Mutations in a minibinder against an acyl-CoA thioester hydrolase

The target is an acyl-CoA thioester hydrolase from Pseudomonadota.

Target sequence: MTSAVIFETASAIHIKRITVDVDSIDIHQHVNNQEYLRWMQDIAIEHSSLQGWPMERYLETGASWYVKSHFIEYLKPATLGDTLIVGTWVAAMGERNSPRRTLFLHADTHQIVARAETQWIFVSLRNGRPLAIPDAVRQAFVIIDAEDAALAAIRQQAKG

Starting binder sequence: SRRELFRELLREFWRLFQNYVYKRFKDGDFDDFDDDDDDDDDDEMLAAIYELMKKIFRVKKNL

Structure prediction before any mutation:
Amino acid sequence: MTSAVIFETASAIHIKRITVDVDSIDIHQHVNNQEYLRWMQDIAIEHSSLQGWPMERYLETGASWYVKSHFIEYLKPATLGDTLIVGTWVAAMGERNSPRRTLFLHADTHQIVARAETQWIFVSLRNGRPLAIPDAVRQAFVIIDAEDAALAAIRQQAKG
Amino acid sequence: SRRELFRELLREFWRLFQNYVYKRFKDGDFDDFDDDDDDDDDDEMLAAIYELMKKIFRVKKNL
């Protein structure tokens, strides 16, 4: 992978660090699986905002996003005091839908803790029907099709 | 604060809108919306969503 491709991939991914606190763990001292869903939605909205599309901008156009489904795999536990590196990106854009992928890594080991995909549907505020995603929205996001490329970029940024 | 109110209104909008769209999906099929659904409950949900949108933009104007 060339330096230019690595840079473009890294600029397409929104990455943040989350420290696991007492409010996030269950009785078994592991992160409650429901917390991953909350984090996934929060980071997706944050990514869109950073790309110039905060929620209220979508509303101004008469539209909003709808979560059709989440798919998530819980591969390793996270516990109190762990720091997770979370990276999210847009995997594709169809006419009215957009799959988004999210990876959670242990900050210390860079091993994958969880991986996920969310199907987002672009819908009308007037009647809740699916709408074509506007070109301006499509142009706000760089698409990353391959998870391997995204993972490599996330790990590279985590070293910084 | 007004920023806190703004965030709370957006979260409430999000919850209402997700539920509204969920009720309109049929059997999980993205393209299978019922076009002739004149359910009075849907009209009430749309009215609530519309009123919440008006509040959101009013509050945003004053941030």
């Amino acid at each position: 992978m060339t330096s230019a491709v690595i840079f473009e991939t890294a600029s397409a991914i929104h990455i943040k660090r989350i420290t696991v606190d007492v409010d996030s763990i269950d009785i078994h001292q592991h992160v409650n699986n429901q917390e991953y869903l909350r984090w996934m939605q929060d980071i997706a909205i944050e990514h869109s905002s950073l790309q110039g599309w905060p929620m209220e901008r979508y509303l101004e156009t008469g539209a909003s996003w709808y979560v059709k489904s989440h798919f998530i795999e819980y591969l390793k536990p996270a516990t109190l005091g762990d720091t997770l590196i979370v990276g999210t990106w847009v995997a594709a854009m169809g006419e009215r839908n957009s799959p988004r992928r999210t990876l959670f890594l242990h900050a210390d080991t860079h091993q994958i803790v969880a991986r996920a995909e969310t199907q987002w549907i672009f819908v009308s505020l007037r009647n809740g029907r699916p709408l074509a995603i506007p070109d301006a929205v499509r142009q706000a996001f760089v698409i990353i099709d391959a998870e391997d490329a995204a993972l490599a970029a996330i790990r590279q940024q985590a070293k910084g | 604060s007004r920023r806190e109110l703004f965030r709370e209104l957006l979260r409430e909008f999000w919850r209402l809108f997700q539920n509204y769209v969920y009720k309109r999906f049929k059997d999980g099929d993205f393209d299978d919306f019922d076009d002739d659904d004149d359910d009075d409950d849907d009209d009430e949900m749309l009215a609530a969503i519309y009123e919440l949108m008006k509040k959101i933009f009013r509050v945003k104007k004053n941030l």

All structures and binding effects described here are computed predictions, and none has been measured.

1. F57N, in the binder's second helix, scores below the starting design, which remains the template. Phe57 rests against target Leu59 and Glu60, whereas Asn57 finds no lasting partner. The small, polar amide probably cannot replace the ring's nonpolar surface.

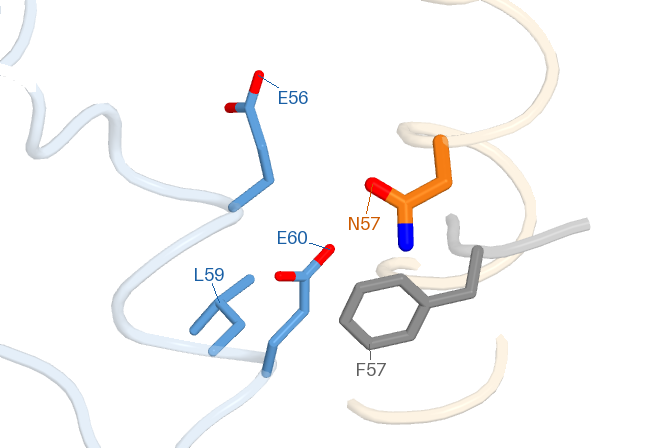
The F57N site beside target Glu56, Leu59 and Glu60, with old side chains gray, new ones orange and target residues blue throughout the close-ups. Only one of the repeated predictions is pictured each time, with dashes for its possible hydrogen bonds; the discussion ignores those that don't recur across predictions.

2. L46K, also in the second helix, scores above the template and replaces it. Leu46 only grazes target Leu125 and Arg126, and Lys46 grazes Arg126 alone. These contacts do not explain the gain, though a charged side chain may suit so peripheral a position.

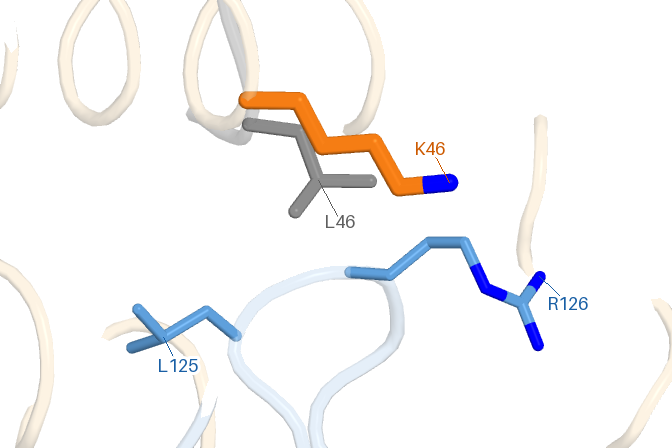
L46K near target Leu125 and Arg126.

3. With W14F and F30M in the first helix, the variant scores above the template, and both mutations are carried forward. Phe14 retains the tryptophan's contacts with target Gln41, Met55 and Trp120 but gives up Trp65 and Val67. Phe30 lies against target Lys68, while Met30 merely brushes Pro130. The smaller ring at 14 may fit more comfortably, but neither mutation is tested alone.

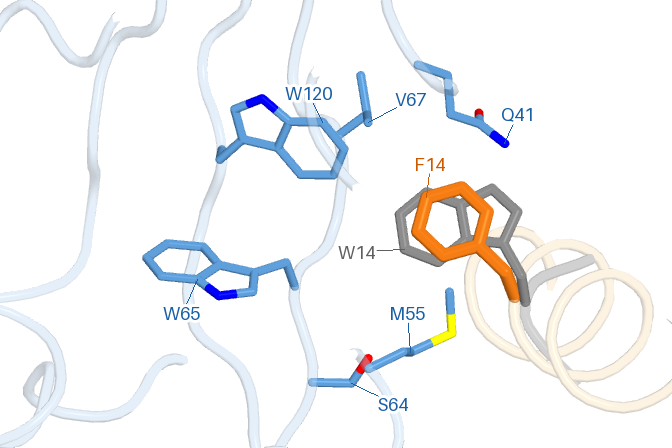
W14F among target Gln41, Met55, Trp65, Val67 and Trp120.

4. L10G, in the first helix, scores below the template and is discarded. Leu10 covers target Met55, which glycine hardly reaches. Some packing appears elsewhere, but binder Gln18 loses its hydrogen bond to the target's Trp65 backbone, and binder Lys60 its salt bridge to target Glu60. Removing a side chain and loosening the helix may together unsettle the interface.

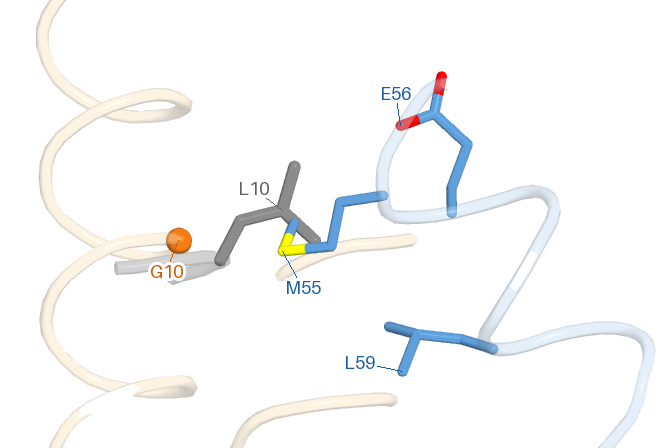
L10G opposite target Met55, Glu56 and Leu59.

5. Combining R2L, L10K, Y20W and A48Q gives a variant that scores above the template and succeeds it. Lys10 preserves the contact with target Met55 and adds a salt bridge to Glu56, as befits a hydrocarbon stem with a charged tip. Tyr20 meets only target Asn127, while the broader Trp20 also covers Leu125 and Gly128. Binder positions 2 and 48 stay clear of the target, making 10 and 20 the likelier contributors.

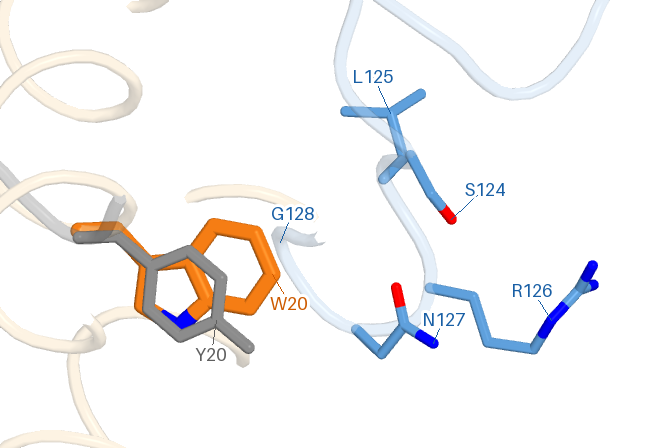
Y20W along the target segment from Ser124 to Gly128.

6. The first-helix mutations F17Q, Q18R, R24I and F33W score far below the template, which stands. No reliable binding arrangement is predicted, so only the old contacts can be read. Phe17 sits on target Ser64, Val123 and Leu125, and Gln18 hydrogen-bonds to the backbone of Trp65 and Val67. Arg24 bonds to the target's Asn127 backbone, and Phe33 touches Asn127 and Arg129. Disturbing adjacent nonpolar and polar anchors is a plausible cause.

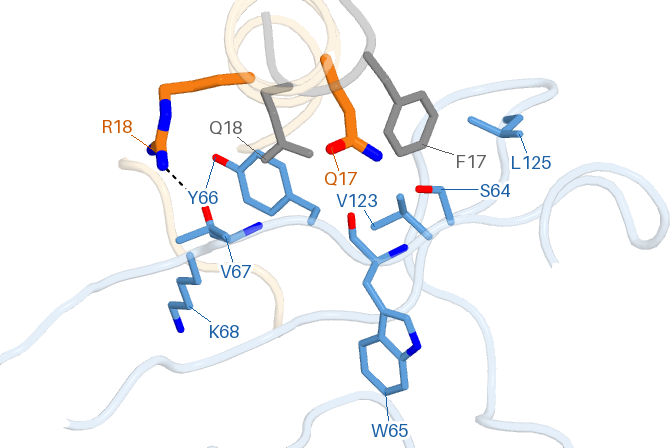
F17Q and Q18R with target Ser64 to Lys68, Val123 and Leu125.

7. A variant carrying Q18M, Y22N, D31L and D35P scores below the template and is set aside. Met18 lies against target Tyr66 and Val67 but cannot reproduce the glutamine's backbone hydrogen bonds. Asn22 keeps the tyrosine's contact with target Tyr66 and adds a hydrogen bond. Replacing binder Asp31 and Asp35 removes salt bridges to target Arg96 and Arg129, respectively. The polar losses may outweigh the gains.

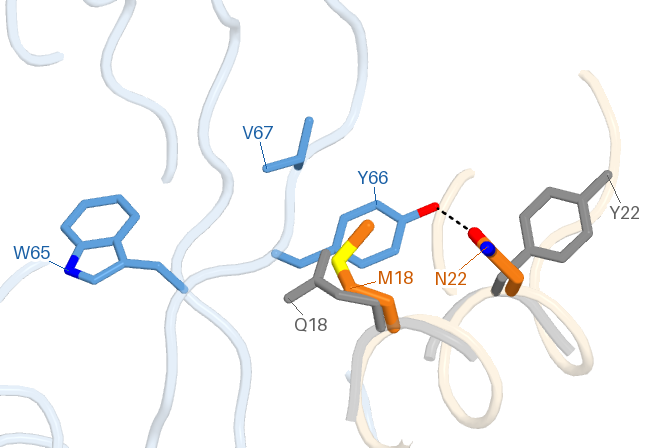
Q18M and Y22N beside target Trp65, Tyr66 and Val67.

8. F14L, Q18S, F33H and K46R together score far below the template, and none is kept. Leu14 holds target Ile45, Met55 and Trp120 but loses Gln41. Ser18 touches target Tyr66 yet seems too short for the backbone bonds, and His33 leaves Asn127 and Arg129. Arg46 preserves a hydrogen bond that Lys46 now makes to the target's Arg126 backbone, so the other mutations are the stronger suspects.

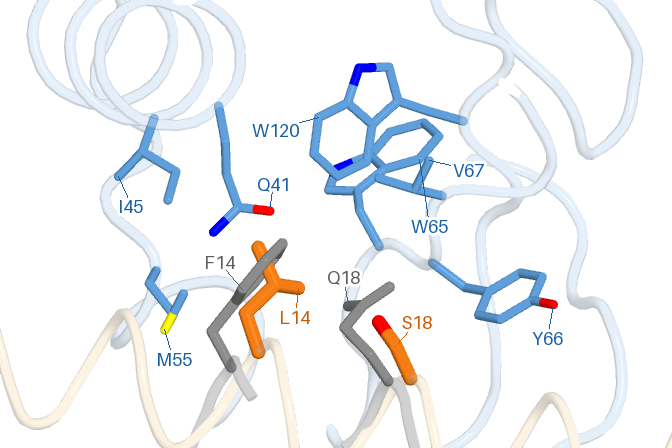
F14L and Q18S with target Gln41, Ile45, Met55, Trp65 to Val67 and Trp120.

9. F6N, K10R, F14G and F17Y yield a variant scoring far below the template, which is retained. The complex cannot be modelled with confidence. The mutations remove the Phe6 ring from target Glu56 and the Phe14 ring from the pocket around Met55 and Trp120. They also alter the salt-bridging residue at binder position 10 and add a hydroxyl to the ring facing target Val123 and Leu125. The loss of nonpolar packing is probably important.

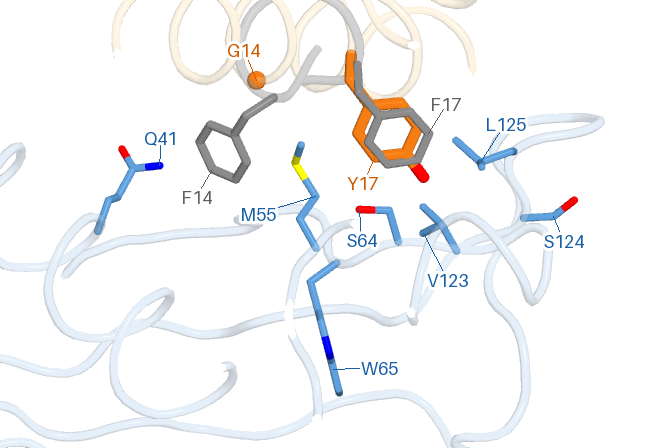
F17Y and F14G near target Gln41, Met55, Ser64, Trp65 and Val123 to Leu125.

10. F57L scores about level with the template, so Phe57 stays. Leucine keeps the ring's contacts with target Glu56 and Glu60, though not Leu59. Set beside the asparagine result, this suggests that the position needs nonpolar bulk more than aromaticity.

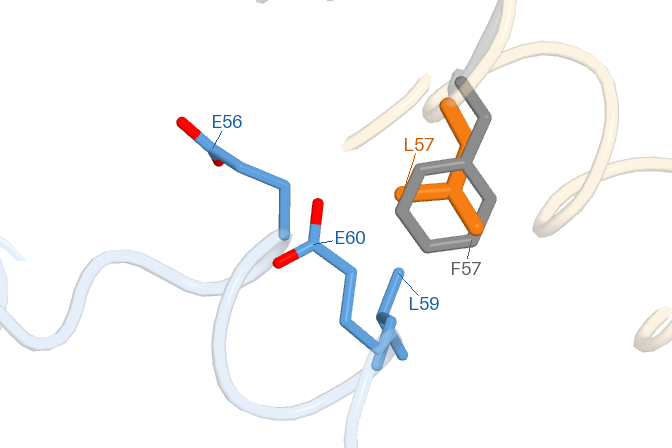
F57L facing target Glu56, Leu59 and Glu60.

11. Introducing R24T, F25W and M53R produces a variant that scores above the template and takes its place. Phe25 reaches only target Tyr66, whereas Trp25 also spans Ile121 and Pro130 and hydrogen-bonds to the Gly128 backbone, something a phenyl ring cannot do. Arg53 keeps the methionine's packing on target Leu59 and adds a bond to its backbone. Binder Tyr50 also engages target Leu125. These gains apparently outweigh the losses, which include the bond from binder Arg24 to target Asn127.

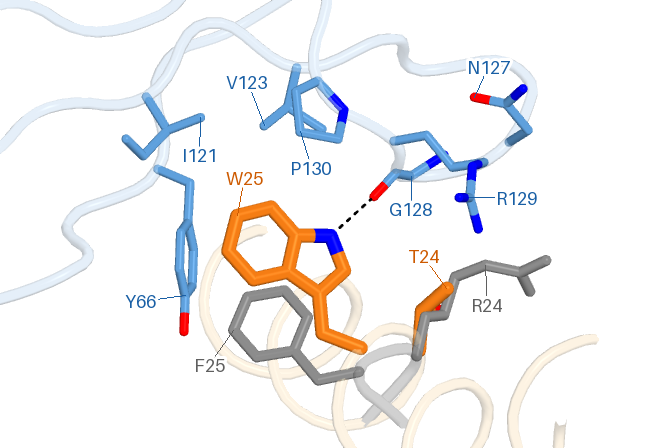
F25W and R24T near target Tyr66, Ile121, Val123 and Asn127 to Pro130.

12. The set F13V, V21I, W25S and R53A scores far below the template and is dropped. Val13 keeps target Met55 but loses Leu59 and Leu125, Ser25 abandons all the tryptophan's contacts, and Ala53 scarcely reaches Leu59. Ile21 adds target Leu125 to the valine's partners, Tyr66 and Val123. The binder shifts on the target, plausibly because three large supports shrink at once.

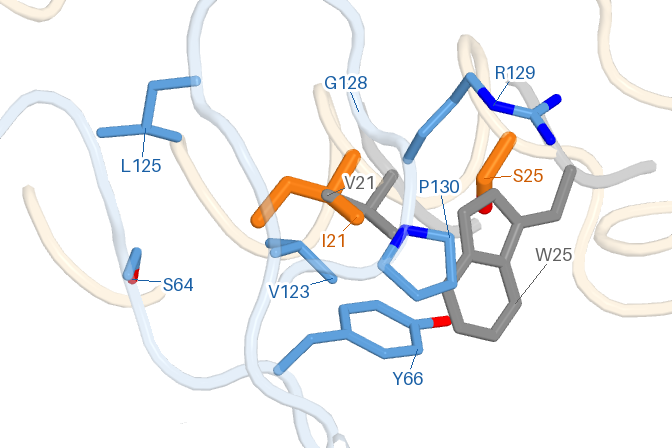
V21I and W25S with target Tyr66, Val123, Leu125 and Gly128 to Pro130.

13. Q18F scores below the template, leaving Gln18 in place. The ring lies against target Tyr66 and Val67 but forfeits the backbone hydrogen bonds to Trp65 and Val67, and binder Phe14, Phe17 and Val21 each lose some packing. This single mutation gives the clearest evidence that the target's strand edge prefers a hydrogen-bonding partner to added bulk.

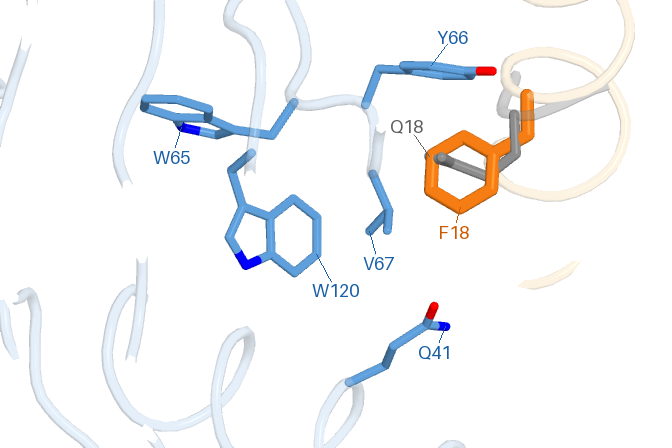
Q18F beside target Trp65, Tyr66 and Val67.

14. With R11Q, F13L and Q18M, the variant scores below the template and is not adopted. Neither residue at binder position 11 has a steady partner. Leu13 retains target Met55 and Leu59 but falls short of Leu125, and Met18 again offers packing without the backbone bonds. Either loss could account for the decline.

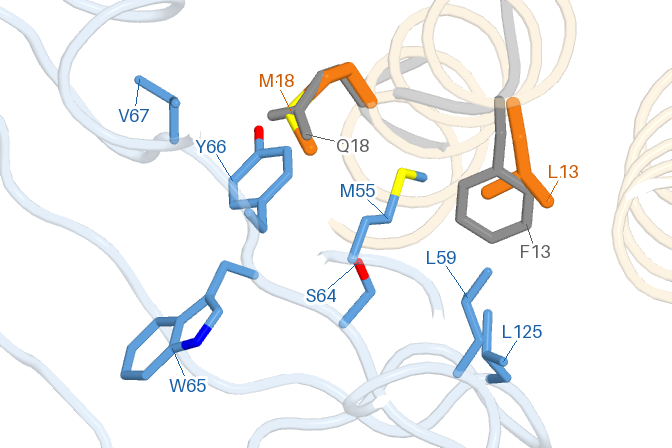
Q18M and F13L with target Met55, Leu59, Ser64 to Val67 and Leu125.

15. F13Y, F17L, Q18D and R53T jointly score far below the template, which carries on unchanged. No dependable complex emerges. Both phenylalanines bordering target Leu125 are altered, Arg53 is no longer there to bond to target Leu59, and Asp18 lacks the amide that lets glutamine both donate and accept hydrogen bonds. The separate costs cannot be resolved.

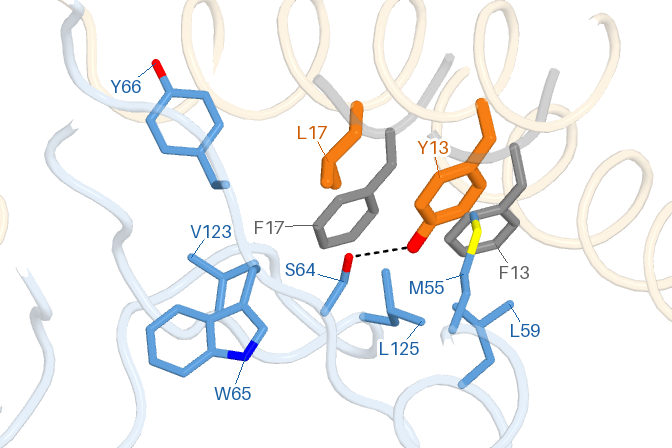
F13Y and F17L near target Met55, Leu59, Ser64, Val123 and Leu125.

16. A variant with F6L, F14D, F17N and V21M scores far below the template and is rejected. Its placement is uncertain, leaving unclear whether Leu6 still meets target Glu56 or Met21 still meets Tyr66 and Val123. Asp14 and Asn17 replace the rings that cover target Met55, Trp120, Val123 and Leu125, and burying charged or polar groups there is likely to be costly.

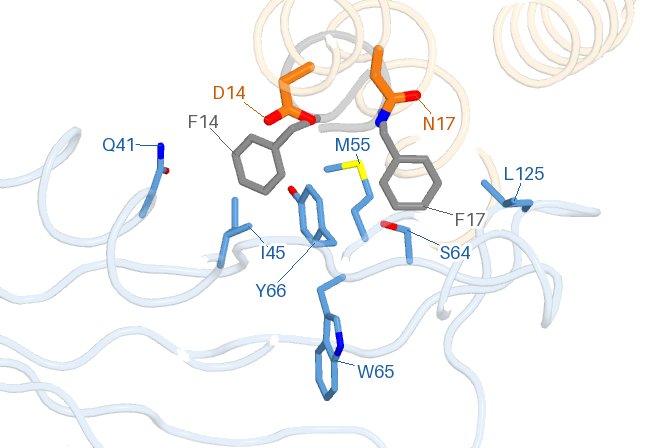
F14D and F17N, laid onto the earlier design's pose, near target Gln41, Ile45, Met55, Ser64 and Leu125.

17. The combination of R11L, I49T and F57K scores far below the template and is discarded. Leu11 gains a marginal contact with target Asp42, and Thr49 loses one with Leu125. Lys57, like asparagine earlier, fails to hold target Leu59 and Glu60, despite a charge opposite to the glutamate's. Binder Tyr50 also releases target Leu125, so the damage may extend along the second helix.

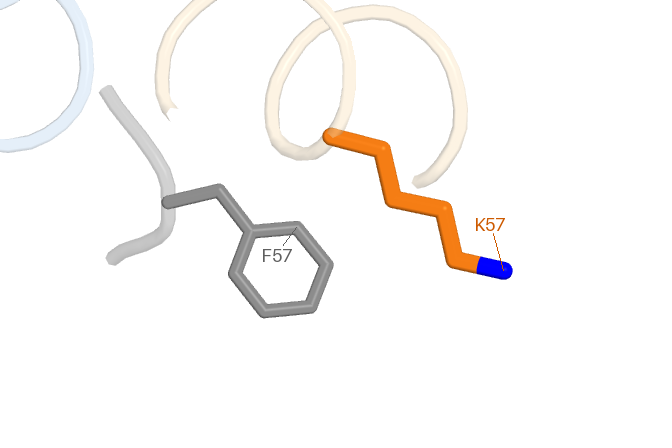
F57K, with the old binder laid onto the new pose and no target residue close enough to be drawn.

The best design overall is variant 11, which scores far above the start and has a confidently predicted interface. It carries R2L, L10K, W14F, Y20W, R24T, F25W, F30M, L46K, A48Q and M53R.

Final binder sequence: SLRELFRELKREFFRLFQNWVYKTWKDGDMDDFDDDDDDDDDDEMKAQIYELRKKIFRVKKNL

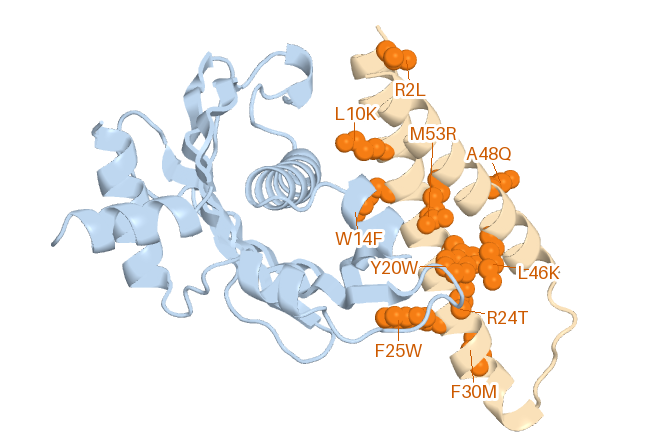
The final complex, with the target pale blue, the binder pale orange and side chains that differ from the start shown as orange spheres.

The predictions favor a first helix that lays aromatic side chains across the target's nonpolar surface. Binder Phe13 spans target Met55, Leu59 and Leu125, Phe14 sits between Ile45, Met55 and Trp120, and Phe17 covers Val123 and Leu125. Tryptophans at binder positions 20 and 25 extend this coverage along the target loop from Leu125 to Pro130. These preferences come from grouped mutations, so their individual weights are uncertain.

Single mutations give firmer guidance. Binder position 18 favors glutamine, whose amide pairs with the backbone of target Trp65 and Val67, and position 57 favors phenylalanine or leucine beside target Glu60. Position 46 prefers lysine to leucine. Position 10 needs a side chain that reaches target Met55, and lysine does so while also pairing with Glu56. Binder Arg53 appears to serve a similar double role, packing against target Leu59 and bonding to its backbone.

The predictions argue against shrinking the central aromatic residues or making them polar, trading the hydrogen bonds of Gln18 for packing, and placing glycine at binder position 10 or a polar side chain at 57.